Mutating a minibinder against a DUF559 domain-containing protein

The target is a DUF559 domain-containing protein from Cystobacterineae, possibly just one domain of it.

Target sequence: MPKRKNVVSGDVPEHMKDLAQENRENPTEAEAILWKQLMNKNLGVTFWRQHCLNIDDHNYIVDFFCESLNLVVEVDGPAHQFNQKNDAIREWRIKKLGTRMMRFSNEEVLKNPKRVANKILNAMNEI

Starting binder: MSREAIVSLMEFVLRAKEKGNLEAVKIGYAGLKRMLPSVKDPNFRQKLKRFIRFAKKYLKKKEKQ

In silico complex, binder last:
């Protein structure tokens, strides 16, 4: 996998650090439920939540990021229904450097968190 | 339609903060607060509430300077 710069703290603009922290302190129900599946190396790797990525001078906050696997996992409602252009550009930028993205609906996570965790685990084994 | 407008206003606030434009941040913050009662989806409502809190904390910080 090509190496890319991840911005976590020291290089992240203050407003992005503040937003990420606010998101960590105030998760959605789905975000909190999925985090319980990912936290503490429950899947064998470390995930960071509300993690900032710097790509081509753009800063994005992703729901969950595993650096060792270069994997982004996001919990979205039907976000593509409401802001598809900006979401497509963001996704394209994240993926063009070899980062893999997985998306799950809020419903999937709320109803079947173990199934979501198993899908992530299976994807990890194919990387 | 209202979700797209809200997301656009969130982006406007972020750009305003990048540029140090305090008045633009105040305008966007007020707009987001006005839109909050109309948001019914619990997940998106929580995302909007935490963004409003983020903007409020920024504005309070600048009042102390």
């Amino acid at each position: 996998m090509p190496k890319r710069k991840n911005v976590v703290s020291g290089d992240v603009p203050e407003h992005m650090k503040d937003l990420a922290q606010e998101n960590r302190e105030n998760p959605t129900e789905a975000e909190a439920i999925l985090w319980k599946q990912l936290m503490n190396k429950n899947l064998g790797v470390t995930f960071w939540r509300q993690h900032c990525l710097n790509i081509d001078d753009h800063n994005y906050i992703v729901d969950f990021f595993c650096e060792s696997l270069n994997l982004v996992v996001e919990v979205d409602g039907p976000a593509h229904q409401f802001n598809q252009k900006n979401d497509a550009i963001r996704e394209w930028r994240i993926k063009k450097l070899g980062t893999r993205m997985m998306r799950f609906s809020n419903e999937e996570v709320l109803k079947n968190p173990k199934r979501v965790a198993n899908k992530i685990l299976n994807a990890m084994n194919e990387i | 339609m209202s979700r797209e407008a809200i997301v656009s206003l969130m982006e406007f606030v972020l750009r305003a903060k990048e540029k140090g434009n305090l008045e633009a941040v105040k305008i966007g913050y007020a707009g987001l607060k006005r839109m909050l009662p109309s948001v019914k989806d619990p997940n998106f409502r929580q995302k909007l509430k935490r963004f409003i809190r983020f903007a409020k904390k920024y504005l309070k910080k600048k009042e102390k300077q």

Nothing here is measured: the structures are predicted, and each effect comes from comparing how a model rates the interfaces.

1. F51R, in the binder's third helix, comes out ahead of the starting design in the prediction. Both side chains lie against target L19, so the direct contact doesn't explain the gain. Elsewhere, binder L14 picks up target H15 and M16 and binder K17 forms a salt bridge with target D18, while binder F54 loses target H15 and E22. The benefit may come from this resettling. This design becomes the incumbent.

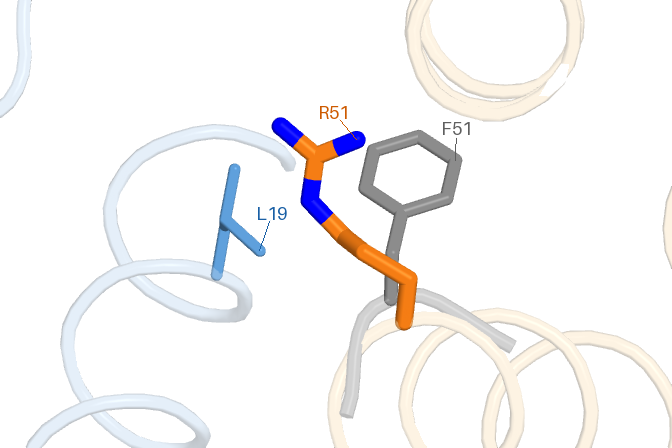
F51R beside target L19, with the old side chain in gray, the new one in orange and target residues in blue. Dashes in these pictures mark polar contacts in a single prediction; a bond that most other predictions lack is treated as absent in the text.

2. K17A, in the first helix, is predicted to be helpful. The lysine rests on target H15 and pairs with target D18, whereas alanine makes no lasting contact. Meanwhile binder N43 gains a hydrogen bond to target T28, and binder Q46 settles against target N26 and P27. Perhaps a short side chain lets the binder seat better on that loop, which is worth more than the salt bridge. A17 is carried forward.

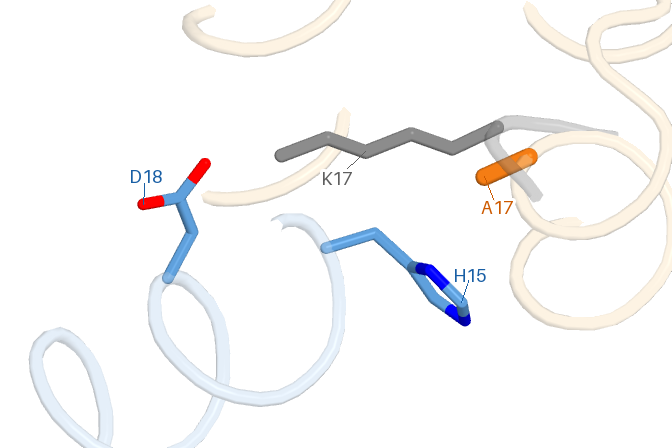
K17A with target H15 and D18.

3. With R3E, N43D and Q46R together, the design ranks higher than the incumbent. In the first helix, E3 keeps arginine's contact with target F82 but drops P78. In the third, D43 trades a hydrogen bond to target T28 for one to N106, whose amide suits a carboxylate, and also reaches P78. R46 covers target N26, P27 and T28 as glutamine does, without its backbone hydrogen bonds. The credit can't be divided, and all three mutations are kept.

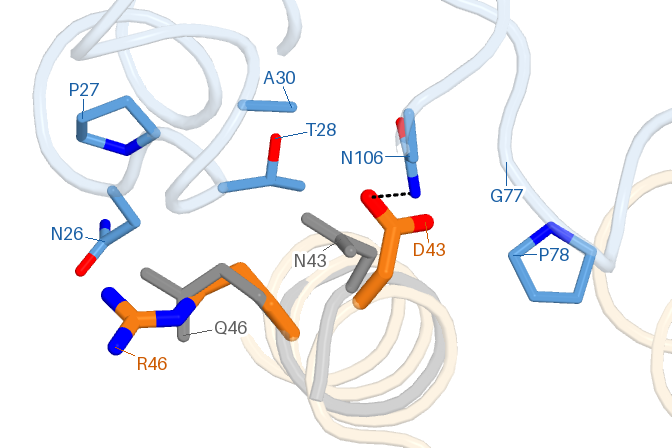
N43D and Q46R among target N26, P27, T28, P78 and N106.

4. D41Y, in a binder loop, is computed to be unfavorable. Aspartate and tyrosine both touch target P78, so the ring finds no new partner, and binder V7 loses target F82. A small polar residue may suit this loop just ahead of the third helix better. D41 stays.

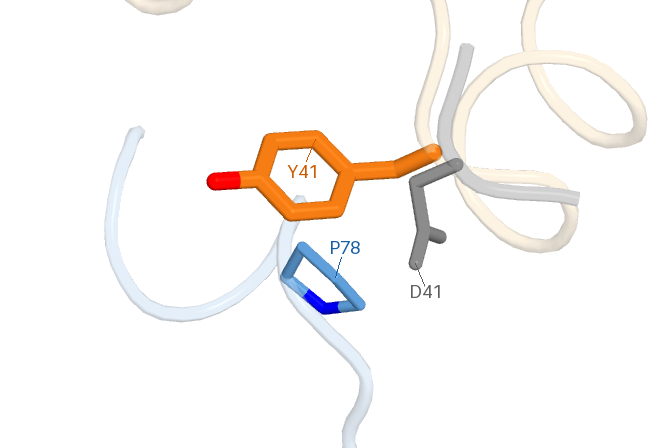
D41Y next to target P78.

5. The combination of V7M, R50N and K61H falls far behind in the prediction, and the model cannot place the binder reliably. In the incumbent, V7 sits on target F82 and N83, and K61 pairs with target E14 and D18. R50 runs along target E22, N23 and N26, hydrogen bonds to N23 and the N26 backbone, and forms a salt bridge with E31. Asparagine lacks the reach and charge for that job, making R50N a plausible culprit, though it isn't isolated. The set is discarded.

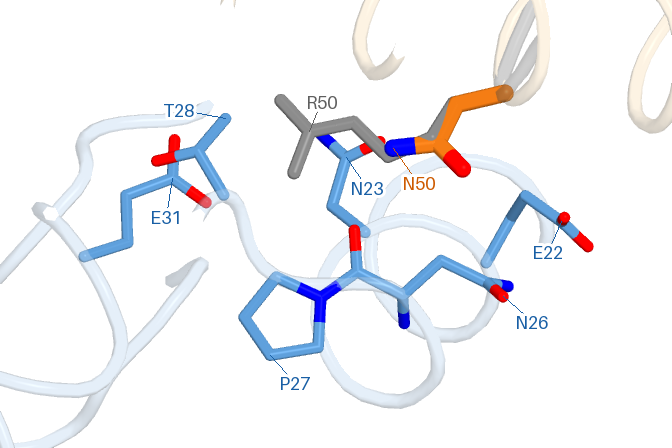
An overlay of R50N with target E22, N23, N26 and E31.

6. R46Y, in the third helix, underperforms badly in silico. Tyrosine covers the same target N26, P27 and T28 and even hydrogen bonds to the P27 backbone. Binder V7 loses target F82 and binder R50 loses E22, but other contacts appear, so the size of the drop is unexplained. A rigid ring may fit this loop less well than a flexible polar chain. R46 remains.

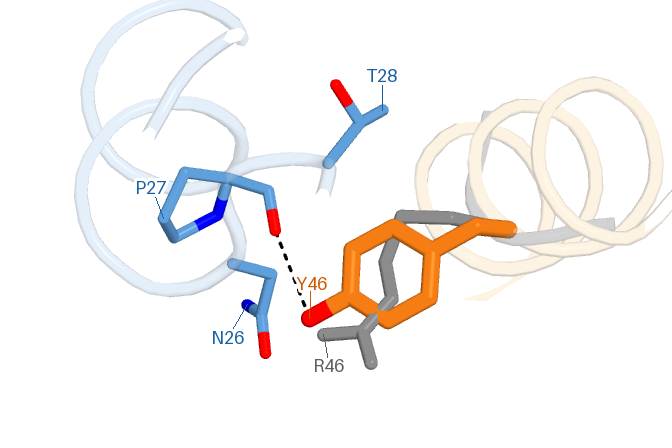
R46Y against target N26, P27 and T28.

7. F44Y, also in the third helix, ranks lower. Either ring lies against target A79, and binder V7 slips off target F82 in the mutant. The added hydroxyl gains no hydrogen bond to the target, so it is probably a liability beside alanine's methyl group. The incumbent keeps F44.

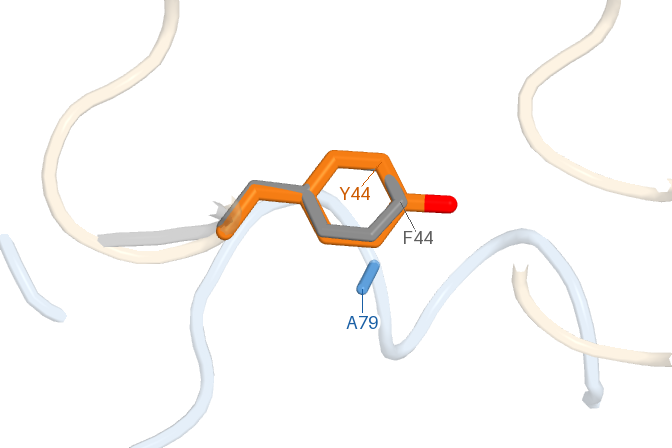
F44Y beside target A79.

8. Together, V7N, R46N and K57Y are predicted to be very harmful, leaving no trustworthy model of the complex. They remove the valine on target F82 and N83, the arginine along target N26 to T28, and the lysine paired with target E22. Nonpolar packing, reach and charge all change at once, so no single mutation can be blamed. None is kept.

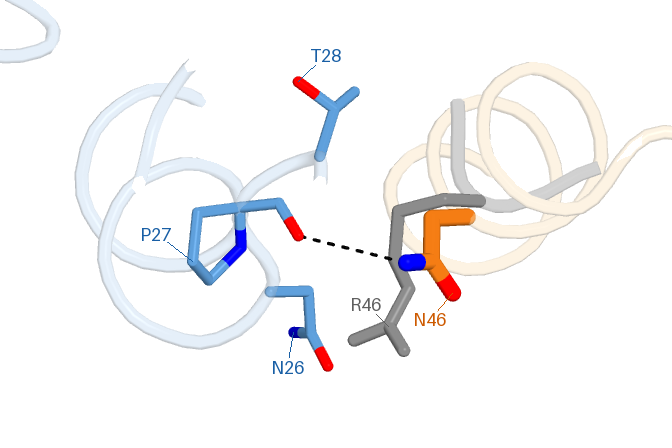
R46N with target N26, P27 and T28.

9. K47W, in the third helix, ranks far lower. Lysine touches only target T28 in the incumbent, yet with tryptophan the model finds no convincing binding arrangement. The likely trouble is fitting a broad, stiff ring where a slim chain lies, and losing the positive charge may also matter. K47 stays.

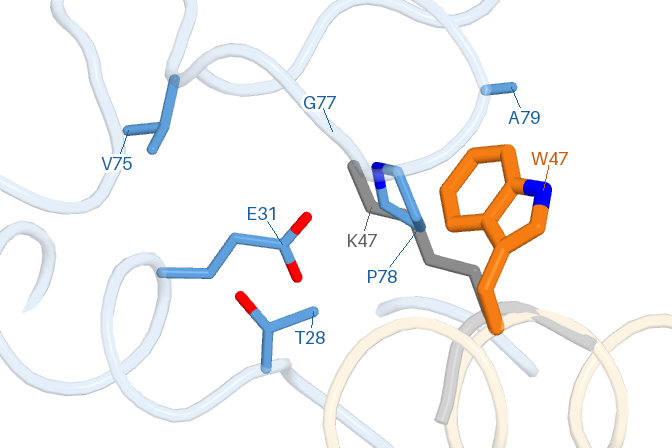
K47W amid target T28, E31, V75, G77, P78 and A79.

10. A design carrying E18T, D41M and R50Y comes out far behind in the prediction, with the binder docked differently. Binder position 18 leaves target H15 for N23 and I61, and M41 no longer holds target P78. Y50 touches and hydrogen bonds to target E22, but arginine's links to N23, N26 and E31 are gone. This again suggests that R50 anchors the binder, though the other mutations could contribute. The incumbent stands.

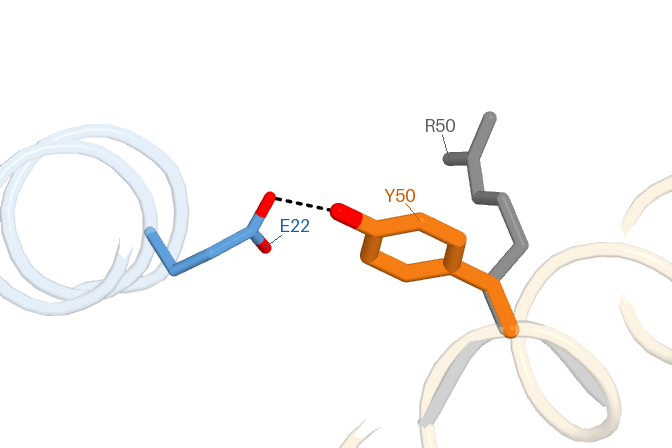
An overlay of R50Y with target E22.

11. E3M, R15S and R45K are jointly predicted to be harmless, but bring no gain. M3 adds target P78 to its contact with F82, while binder D41 loses P78. Binder R15 only grazes target N86, and S15, R45 and K45 have no persistent target contact. Those positions probably lie too far out to matter much. The mutations are not adopted.

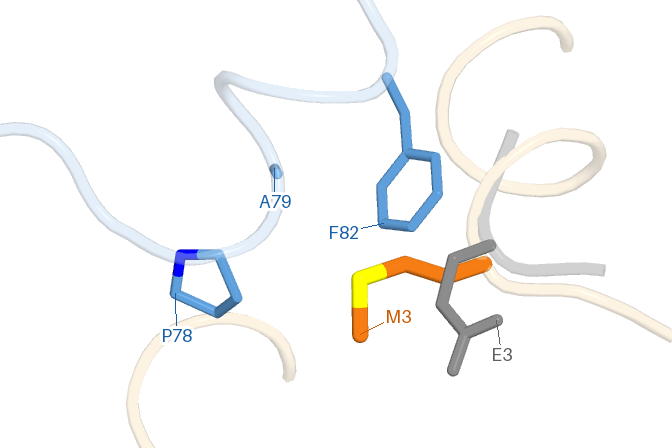
E3M near target P78, A79 and F82.

12. A17Y, in the first helix, underperforms the incumbent in silico. Tyrosine packs against target H15, which alanine only brushes, but binder E18 loses H15 and binder L14 loses target L19. The ring seems to gain its contact at its neighbors' expense. Since alanine also beats lysine here, small size looks like the useful property, and A17 is retained.

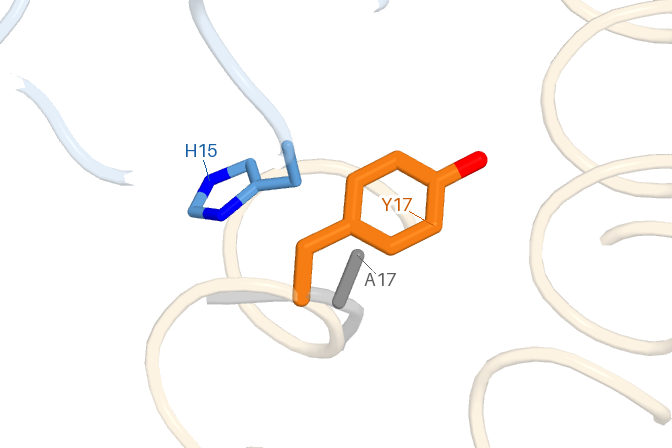
A17Y against target H15.

13. E18D, in the first helix, is computed to be favorable. Glutamate merely leans on target H15, while the shorter aspartate hydrogen bonds to it. Binder A17 now packs against H15 too, and binder K57 switches its salt bridge from target E22 to target D18. Removing a methylene apparently puts the same charge at a better distance from the histidine. This is the new incumbent.

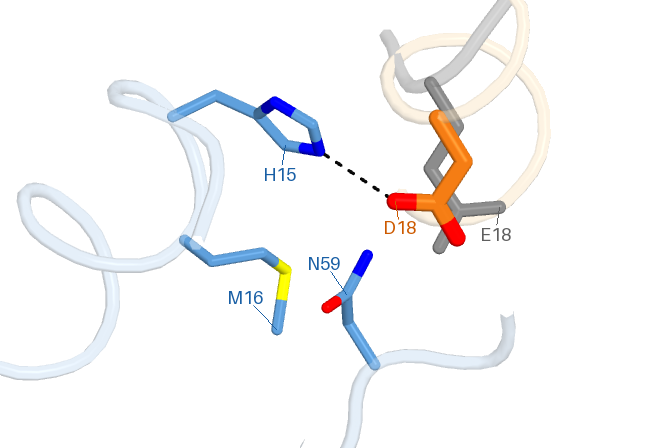
E18D with target H15, M16 and N59.

14. E3S, near the start of the first helix, ranks level with the incumbent. Serine still touches target F82, so neither glutamate's length nor its charge seems necessary. Binder R46 loses a hydrogen bond to the target P27 backbone and binder K61 packs less against target E14, at no evident cost. E3 stays.

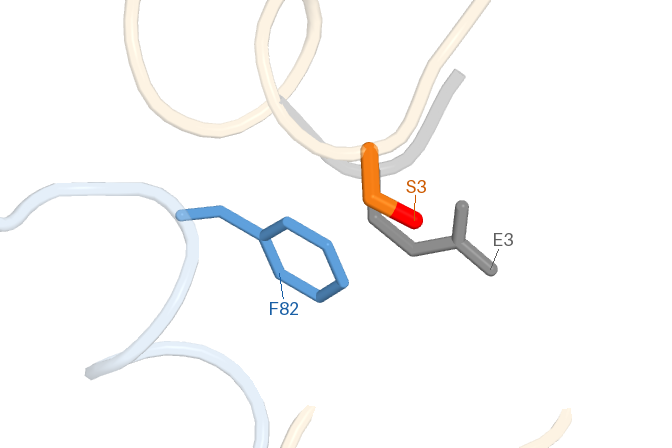
E3S beside target F82.

15. E3V is computed to be neutral. Valine takes over the contact with target F82, binder V7 loses that ring, and binder R53 gains a hydrogen bond to target N26. A nonpolar side chain might be expected to suit phenylalanine, but it brings no net advantage and is not kept.

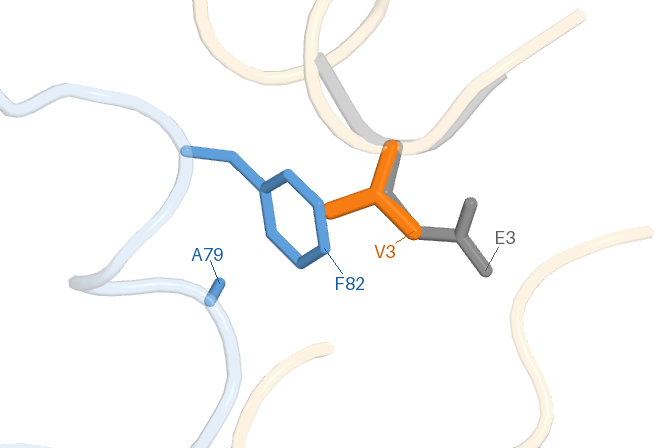
E3V near target A79 and F82.

16. R51F, which restores the starting residue, neither outperforms nor underperforms in silico. Phenylalanine packs against target L19, which arginine by now only skims. Binder E11, D43 and F54 gain contacts while V7, R50 and K57 lose some. The advantage of arginine in design 1 therefore seems to depend on the surrounding sequence. R51 remains in the incumbent.

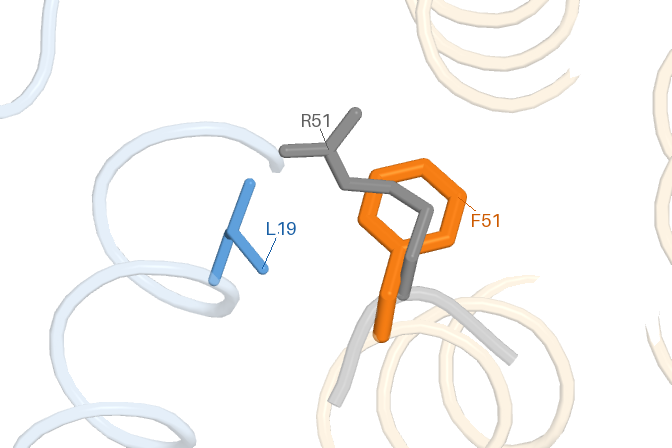
R51F beside target L19.

17. E3R, D18P and K61R together are computed to be strongly unfavorable, and the binder has no dependable placement. In the incumbent these positions contact target F82, H15, and E14 and D18, respectively. Proline is the natural suspect, since it disrupts helices and cannot reproduce aspartate's hydrogen bond to H15. Arginine is already present at position 3 in the starting design and preserves the charge at 61. Still, proline isn't tested alone, and all three are dropped.

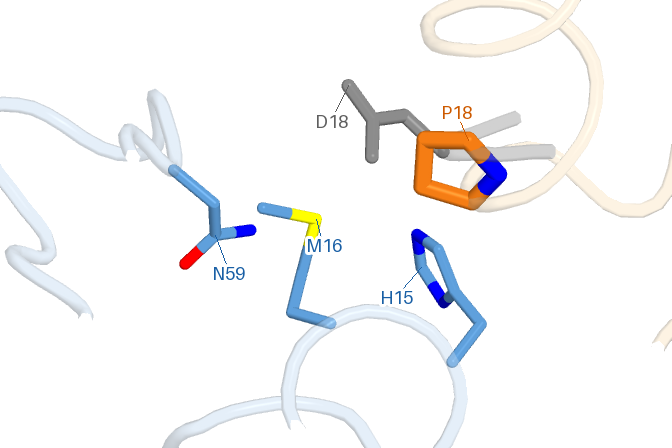
An overlay of D18P with target H15, M16 and N59.

18. K61Y, late in the third helix, is predicted to be harmful. Lysine forms salt bridges with target E14 and D18, while tyrosine finds no stable partner. Binder K57 also leaves target D18 and returns to E22. This acidic stretch of target helix appears to want a positive charge opposite it, so K61 is kept.

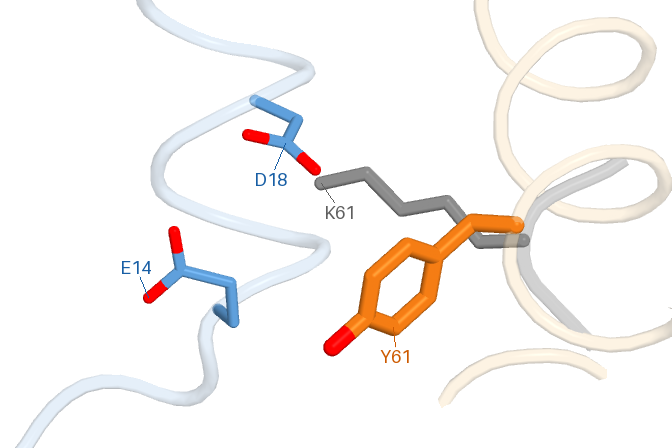
K61Y with target E14 and D18.

19. E3M on its own makes no real difference to the ranking. Methionine lies on target F82 as glutamate does, and binder R53 adds a hydrogen bond to target N26. As with serine and valine, the position seems indifferent to the swap. The incumbent is unchanged.

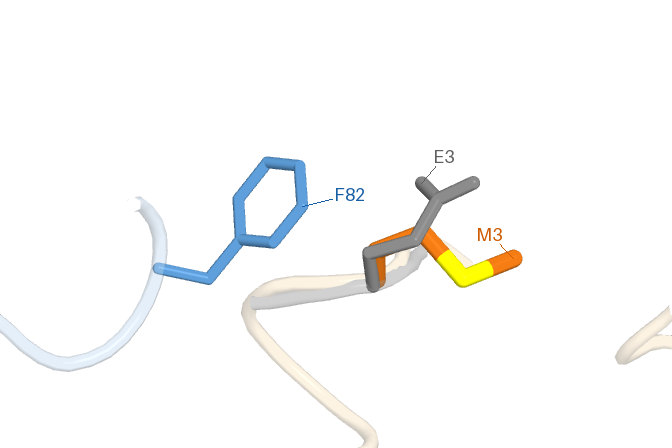
E3M beside target F82.

The best overall is design 13, which carries R3E, K17A, E18D, N43D, Q46R and F51R. It ranks far above the start, with a confidently predicted interface.

Final sequence: MSEEAIVSLMEFVLRAADKGNLEAVKIGYAGLKRMLPSVKDPDFRRKLKRRIRFAKKYLKKKEKQ

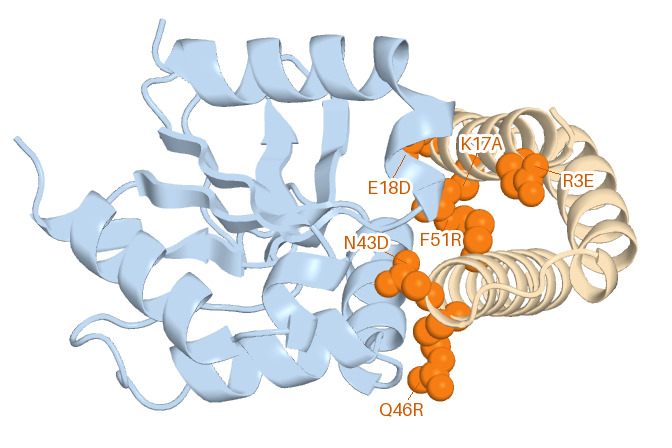
The whole final complex, with the target in pale blue, the binder in pale orange and side chains that differ from the start as orange spheres.

So what does this target want? The predictions favor a third helix that offers long, positive side chains to its acidic and polar surface. Binder R50 looks central, tying together target N23, N26 and E31, although it is only ever replaced alongside other mutations. Binder R46 and K47 lie along the target loop around T28, and D43 hydrogen bonds to target N106. Farther along, binder R53 pairs with target E22, K57 with target D18, and K61 with target E14 and D18.

Near target H15, the predictions favor short side chains on the first helix: alanine at binder position 17 and a hydrogen-bonding aspartate at 18. Nonpolar packing comes from binder V7 on target A79, F82 and N83, F44 on A79, L14 on L19, and F54 on H15 and L19. Of these, only F44 is tested alone, and it is preferred to tyrosine. Binder position 3 accepts glutamate, serine, valine or methionine, and 51 takes arginine or phenylalanine in the final background.

The predictions argue against tyrosine at binder positions 17, 41, 44, 46 and 61 and tryptophan at 47. Proline at 18 and the loss of R50 are also best avoided, on less direct evidence. An extra contact from a larger ring is not enough to make a design rank higher here, and matching side-chain length and charge to the site appears to count for more.